The target was a HAD-like superfamily protein from an unclassified Caudoviricetes virus, possibly just one domain of it. The binding site lay along a helical stretch bearing both acidic and hydrophobic side chains, flanked by a strand and loops.

The target sequence: MIIKFEDLTTVQKTQQVSVYYHKVYCGKFKKGVVPTKEMVEDLIIDNGFYGGEVRAYFDYYVELGVI

The starting binder, a nanobody: DVQLVESGGGLVQAGGSLRVSCAASGRTSSNLLVGWFRQAPGKEREFVAAIQLKYEVTYYADSVKGRFTISRDSAKNTVYLQMNSLKPEDTAVYYCAARDRRRPGKYNDPSAYDYWGQGTQVTVSS

Backbone model:
């Protein structure tokens, strides 16, 4: 289930949040972690996107997956 | 200003397991991304796995997913690569590398890494 990051409210202990930016998979947090905006941005930047643009644009998507 | 030392390489039979270690010293921080790369004779250096130290987010090359696990020692600056179900194709010199996440670059791009170890040989016999 892919949603905007701003709509993310809860993460169950069995769930992992995956980060997507412009449809590019950027990584997945550990089970039960509710990521902050900074955490999401860090993963996006770790995937080679320019940090100034990423922070200014703020259009992030996440997927809640089961193990 | 970051020093990386690999250890744990060796000879192992196909189907076997081996764990290699990367000890980091110097000006380390949670802003480091630590990666493993490998290079077989006559081939380009290829990405194997990486771990982002701040959140422990991991990345894997498709060729090793499900067989290799990257992790870190919470008590010290050491990153491990557990290699299971080894194949002769995994034979290579394995390099540990680190980069500061505050600079542009992608986790699987060796040119994005500033610090490199000298490598450890892994040989998988059939």
């Amino acid at each position: 289930m892919i949603i905007k990051f701003e709509d993310l409210t809860t993460v169950q202990k069995t769930q992992q949040v995956s980060v997507y930016y412009h449809k590019v998979y950027c990584g997945k947090f550990k089970k039960g972690v509710v990521p902050t905006k900074e955490m999401v941005e860090d993963l996006i930047i770790d995937n080679g996107f320019y940090g100034g643009e990423v922070r200014a644009y703020f259009d992030y998507y996440v997927e809640l997956g089961v193990i | 200003d970051v020093q990386l030392v690999e250890s744990g390489g060796g000879l192992v039979q196909a189907g076997g397991s081996l764990r290699v270690s990367c000890a980091a010293s110097g000006r380390t921080s949670s802003n480091l991304l630590v990666g493993w790369f490998r290079q077989a004779p006559g081939k380009e250096r290829e990405f194997v796995a990486a771990i982002q130290l701040k959140y422990e987010v991991t990345y894997y090359a498709d060729s090793v997913k499900g067989r290799f696990t990257i992790s870190r020692d919470s008590a010290k600056n050491t990153v491990y690569l557990q290699m299971n179900s080894l194949k002769p194709e995994d034979t290579a010199v394995y390099y540990c590398a680190a980069r500061d996440r505050r600079r542009p670059g992608k986790y699987n791009d060796p040119s994005a890494y500033d610090y490199w170890g000298q490598g450890t040989q892994v040989t998988v016999s059939s």

Residues are numbered sequentially along each chain, without an antibody numbering scheme. All structures were computed, and every outcome came from comparing how a model scored the interfaces, with nothing measured. Each variant was made from the best design so far, the template, and compared with it. Changes were always to the binder, and the residues it touched were the target's.

The first variant changed Arg99 to Ser in CDR3, where the arginine had no steady contact with the target. Predicted binding was weaker, and the complex could not be placed reliably. The contacts did not explain this, though losing a positive charge may matter opposite an acidic helix.

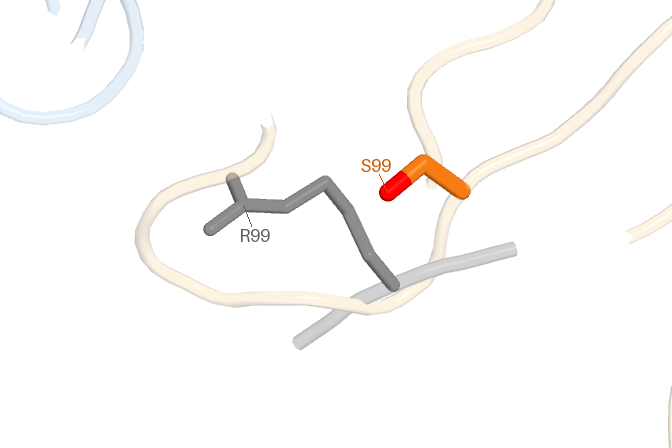
Arg99 to Ser, with no target residue near enough to draw; close-ups show old side chains in gray, new ones in orange and target residues in blue. Each close-up shows one of several predicted models, with close polar atoms joined by dashes; the text follows the consensus of the predictions, so the two can differ.

In CDR2 came Tyr59 to Thr. The tyrosine had lain against Cys26 and Gly27 and hydrogen-bonded to the Cys26 backbone. Predicted affinity fell sharply, leaving no trustworthy pose. Threonine was probably too short to reach that strand.

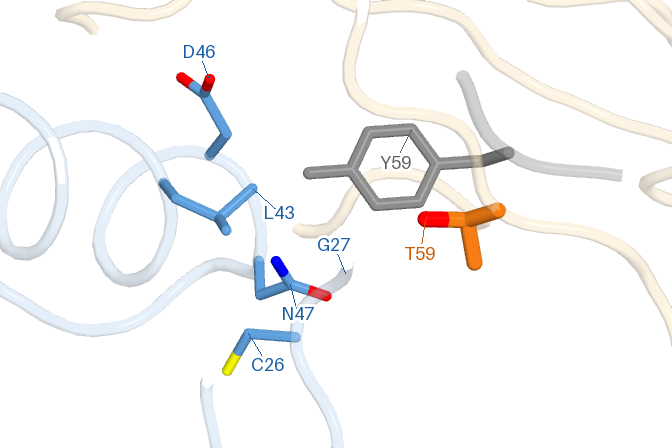
Tyr59 to Thr, beside target Cys26, Gly27 and Asn47.

Also in CDR2, Lys54 to Arg replaced a residue that formed a salt bridge with Asp42. Predicted binding was greatly improved, and this variant became the template. Yet Arg54 merely brushed Glu38, while Arg99 took over from Arg101 in pairing with Asp46. The benefit may have come from this rearrangement of charges, since the arginine made no firm contact itself.

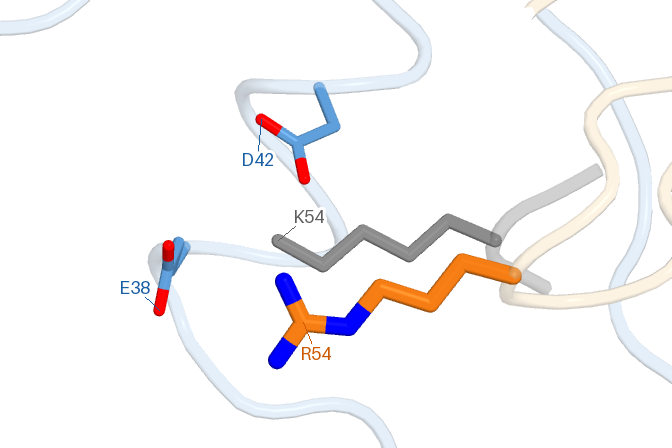
Lys54 to Arg, near target Glu38 and Asp42.

The next variant combined Tyr59 to Pro with Gly105 to Leu in CDR3. Tyr59 now also hydrogen-bonded to Asn47, and Gly105 grazed Ile45, Asp46 and Gly48. The pair scored far below the template, with no dependable pose. Proline cannot supply tyrosine's hydrogen bonds, and leucine may have crowded the loop.

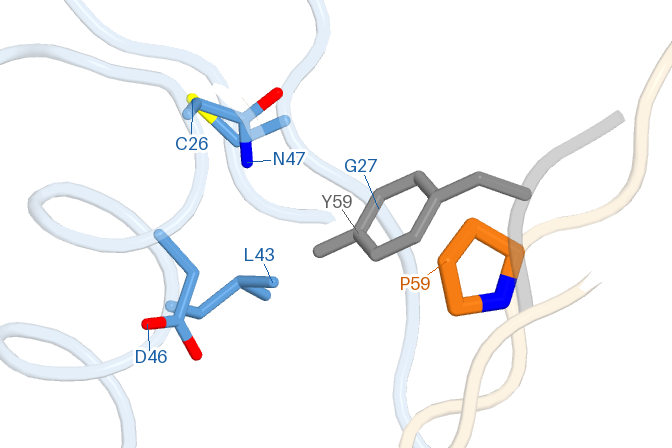
Tyr59 to Pro, with target Cys26, Gly27 and Asn47.

Gly105 to Tyr was then paired with Lys106 to Leu, altering the same glycine and a lysine that rested on Asn47. Predicted binding was much weaker, and the docking was again uncertain. Added bulk or lost charge could have been responsible.

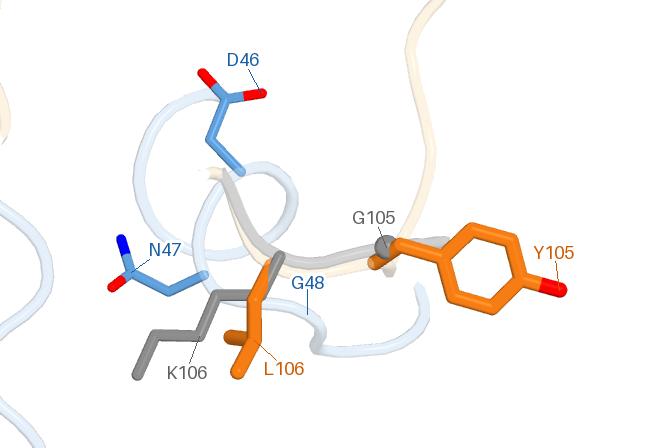
Gly105 to Tyr and Lys106 to Leu, laid onto the template's pose near target Asp46, Asn47 and Gly48.

In CDR1, Leu33 to Asn changed a residue that lightly touched Asp46. The result was a steep fall in predicted affinity. Asn33 touched Asp46 just as lightly, but that aspartate lost its salt bridge to Arg99 and its backbone hydrogen bond to Tyr107. Leucine may have helped hold those CDR3 residues in position.

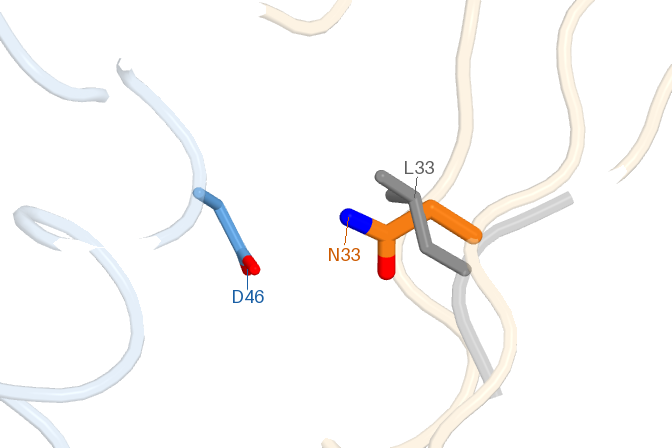
Leu33 to Asn, next to target Asp46.

Asn31 to Thr, at a CDR1 residue grazing Asp42, came with Gly105 to Lys, at the glycine near Asp46. Predicted binding was reduced. Thr31 made no steady contact, Lys105 only skimmed Asp46, Asn47 and Gly48, and Tyr107 lost its backbone bond. Arg54 gained a salt bridge to Asp42, which apparently did not compensate.

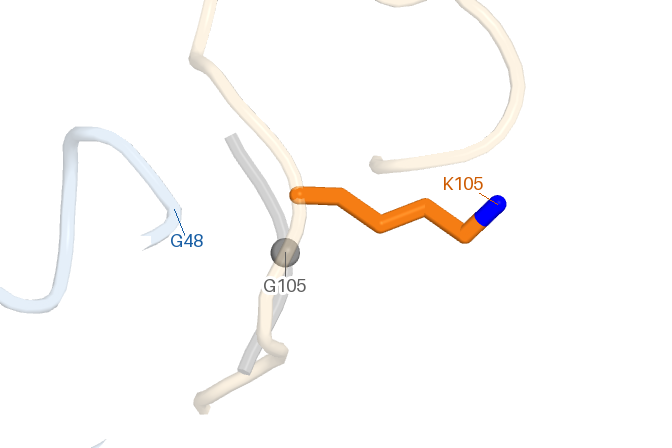
Gly105 to Lys, beside target Gly48.

Leu33 to Ala and Tyr59 to Trp together altered the light touch on Asp46 and the ring lying against the strand. This variant scored far below the template. Ala33 lost contact, and the Arg99 salt bridge disappeared. Trp59 kept the bond to Cys26 but lay against Leu43 instead and no longer bonded to Asn47, suggesting that a larger ring fitted differently. Either change could have caused the loss.

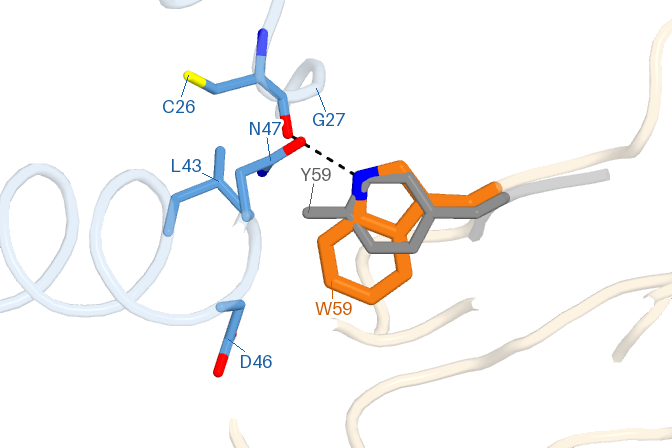
Tyr59 to Trp, among target Cys26, Gly27, Leu43 and Asn47.

Next came Tyr55 to Phe with Val57 to Arg, both in CDR2. Tyr55 had nestled among Phe29, Met39, Asp42 and Leu43 and hydrogen-bonded to Asp42, while Val57 covered Phe29 and Leu43. Predicted binding was far weaker. Phe55, lacking the hydroxyl, lost that bond and shifted toward Glu38, and Arg57 bonded to the Lys28 backbone. Both left Phe29, Tyr59 left Cys26, and Glu56 lost its salt bridge to Lys30. The loop seemed to have slipped on the hydrophobic patch.

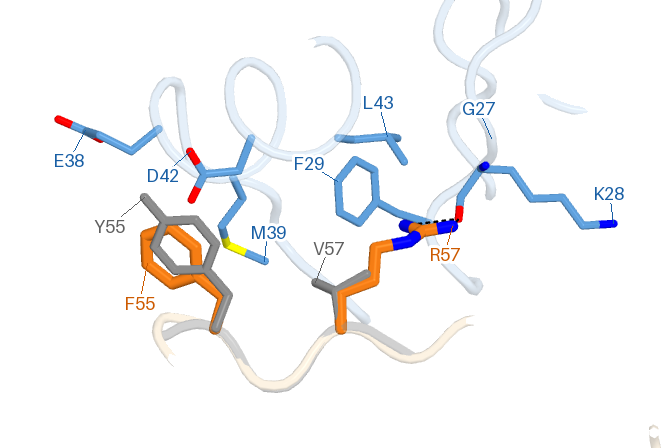
Tyr55 to Phe and Val57 to Arg, with the old binder laid onto the new pose near target Lys28, Phe29, Met39, Asp42 and Leu43.

Lys106 to Thr, on its own, shortened the side chain resting on Asn47. Predicted affinity dropped heavily, and no convincing pose emerged. Like the earlier leucine, threonine lacked both lysine's reach and its charge, so either may matter here.

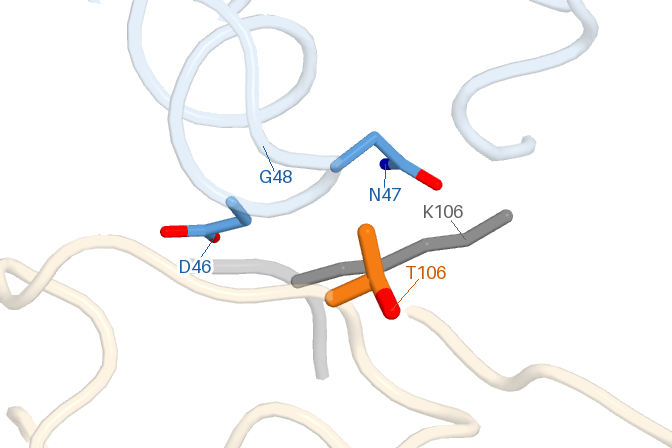
Lys106 to Thr, near target Asp46, Asn47 and Gly48.

In CDR3, Arg103 to His accompanied Tyr107 to Asn. Arg103 had no steady contact, whereas Tyr107 leaned on Asn47 and bonded backbone to backbone with Asp46. Predicted binding was greatly reduced. His103 stayed clear of the target, and Asn107 traded tyrosine's contacts for a hydrogen bond to Asn47. Lys106 came away from Asn47 and Arg99 lost its salt bridge, suggesting a displaced loop.

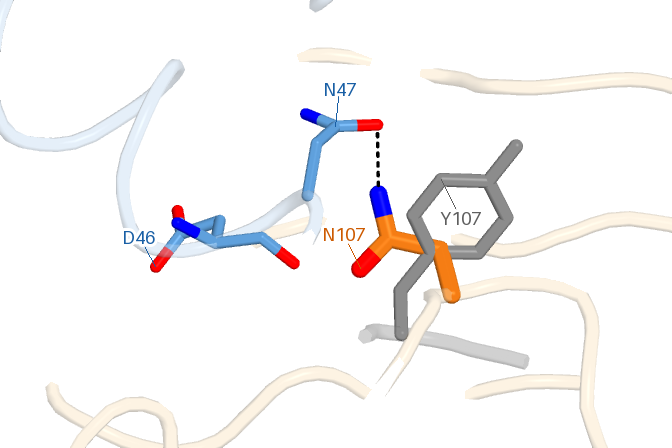
Tyr107 to Asn, with target Asp46 and Asn47.

Arg103 to His was then tried alone, at the same noncontacting position. It too scored far below the template, so the previous loss need not have come from Asn107. His103 just reached Ile45, and no contacts were lost. Reduced positive charge was a plausible cause.

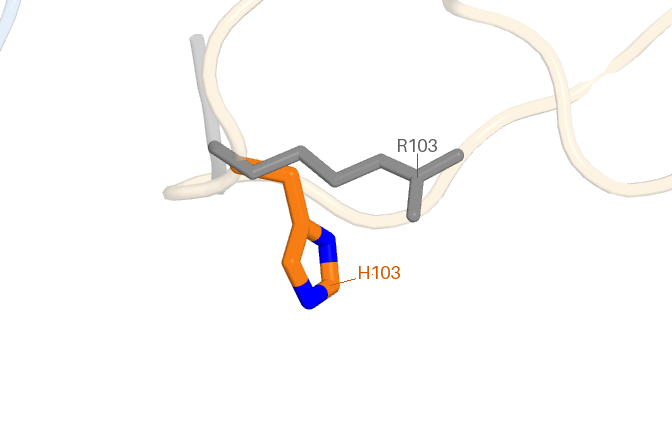
Arg103 to His, with no target residue close enough to draw.

Back in CDR2, Glu56 to Asp shortened a side chain that lay against Lys30 and formed a salt bridge with it. Predicted binding was much weaker. Asp56 kept both interactions, so the contacts offered no explanation, although the shorter reach may have strained the pairing.

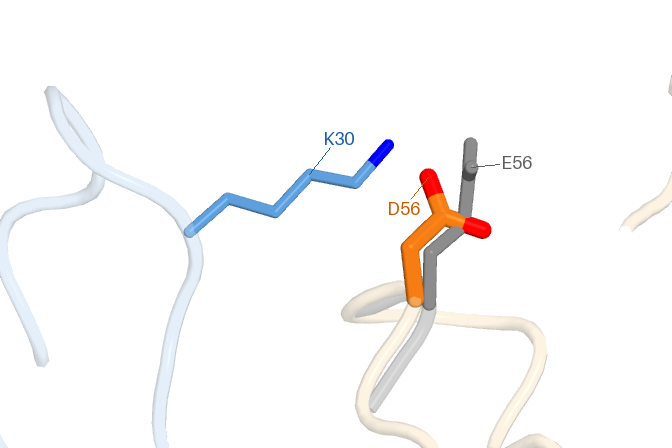
Glu56 to Asp, opposite target Lys30.

Glu56 to Tyr put a neutral ring in place of that same partner of Lys30. Predicted affinity fell a long way. Tyr56 still lay against the lysine but could form no salt bridge. Together, the two variants suggested that both charge and length counted.

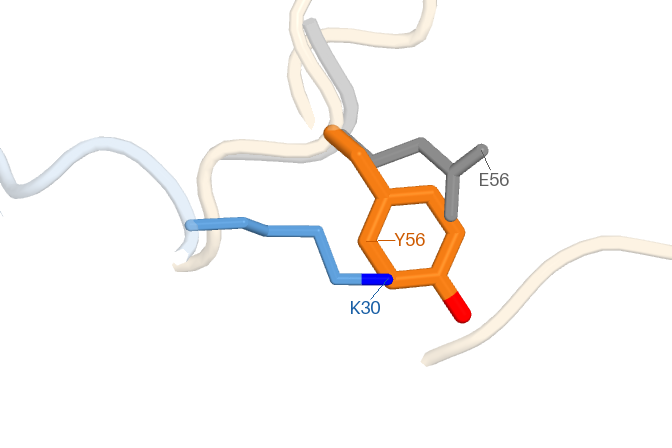
Glu56 to Tyr, opposite target Lys30.

Tyr107 to Arg returned to the residue contacting Asn47 and the Asp46 backbone. Predicted binding was sharply reduced. Like asparagine, arginine hydrogen-bonded to Asn47 but lost the backbone bond, while Lys106 and Arg99 lost their contacts. The ring probably seated this loop in a way that extra charge could not replace.

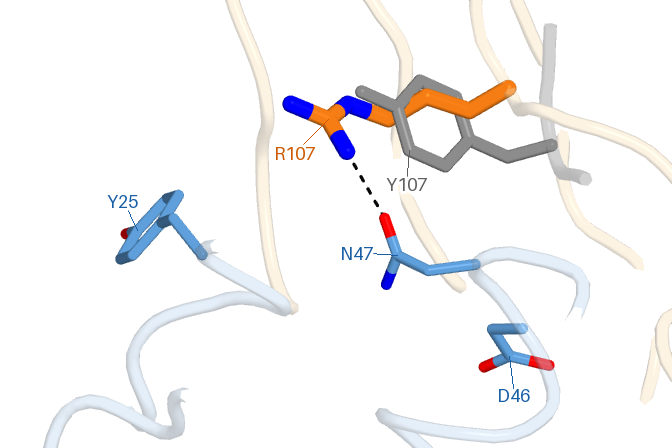
Tyr107 to Arg, near target Tyr25, Asp46 and Asn47.

Leu33 to Ile, at the light contact with Asp46, was combined with Asp114 to Ala, at a CDR3 residue with no steady contact. This variant scored below the template. Ile33 pressed more closely on Asp46 and Arg101 paired with it, but the Arg99 salt bridge and Tyr107 backbone bond were lost. Every replacement of Leu33 had coincided with losing that bridge, hinting that leucine's shape mattered.

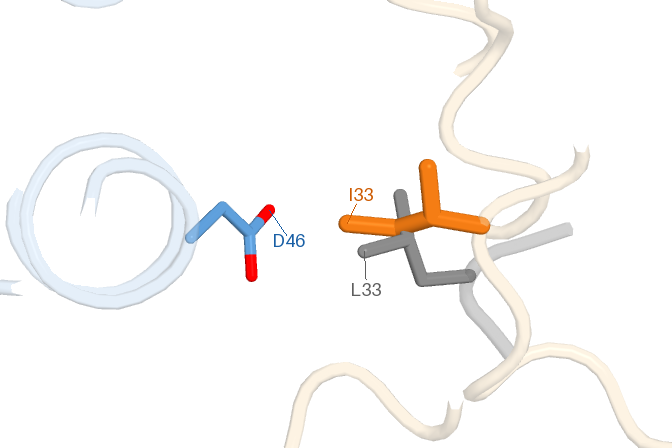
Leu33 to Ile, against target Asp46.

Arg102 to Leu replaced another CDR3 arginine without a steady target contact. Predicted binding was weaker. Leu102 made no contact either, and only the Tyr59 bond to Asn47 disappeared. Longer-range attraction to the acidic helix may again have been involved.

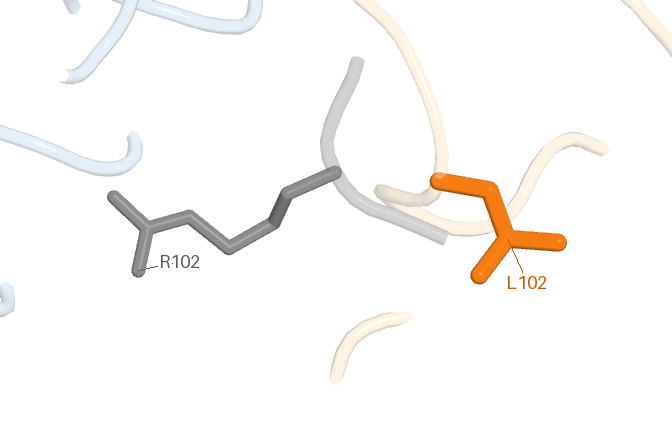
Arg102 to Leu, with the old binder laid onto the new pose and no target residue near enough to draw.

Gln52 to Val, at a CDR2 residue grazing Asp46, was paired with Asp114 to Ala, at the noncontacting aspartate. Predicted affinity rose substantially, and this variant became the template. Val52 lightly touched Leu43 and Asp46, and Ala114 made no steady contact. Tyr55 left Leu43, but Leu33 settled against Asp46, which now paired with both Arg99 and Arg101. A smaller side chain may have allowed a closer fit, and removing an acid may have eased repulsion, but neither change was tested alone.

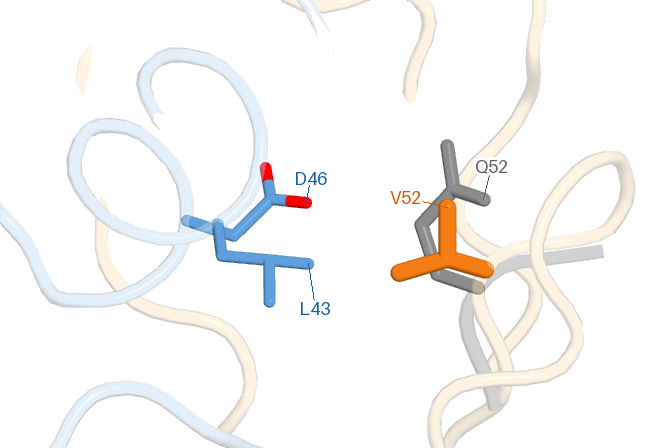
Gln52 to Val, near target Leu43 and Asp46.

That variant was the best overall, carrying Gln52 to Val, Lys54 to Arg and Asp114 to Ala. Its interface was modelled with confidence, and its predicted binding was far stronger than the starting design's.

The final sequence: DVQLVESGGGLVQAGGSLRVSCAASGRTSSNLLVGWFRQAPGKEREFVAAIVLRYEVTYYADSVKGRFTISRDSAKNTVYLQMNSLKPEDTAVYYCAARDRRRPGKYNDPSAYAYWGQGTQVTVSS

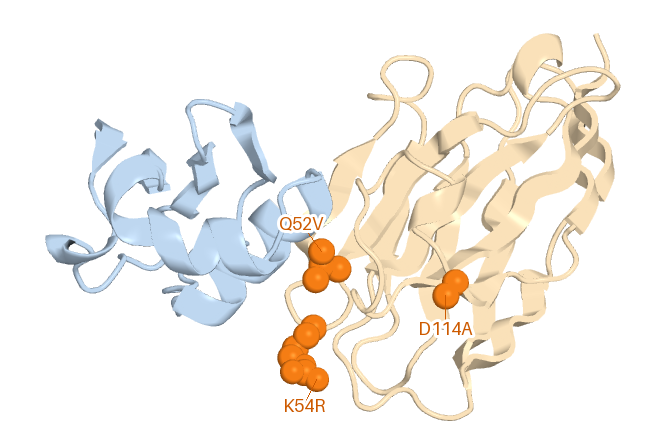
The final complex, with the target in pale blue, the binder in pale orange and side chains that differ from the start as orange spheres.

So what did this target want from a binder? In CDR2, the predictions favored Tyr55 and Val57 over the target's hydrophobic patch around Phe29, with the tyrosine hydroxyl reaching Asp42. They favored a full-length glutamate at 56 for the target's Lys30, and tyrosine at 59 to span its Cys26 and Asn47. Arginine was preferred to lysine at 54, and Val52 and Ala114 were supported as a pair.

Around the target's Asp46 and Asn47, the predictions favored the binder's Leu33, salt bridges from Arg99 and Arg101, a long basic residue at 106 and tyrosine at 107. They argued against removing CDR3 arginines, even those without direct contacts, and, less certainly, against enlarging Gly105. A new hydrogen bond or salt bridge was not enough to improve predicted binding when it came at the expense of this arrangement.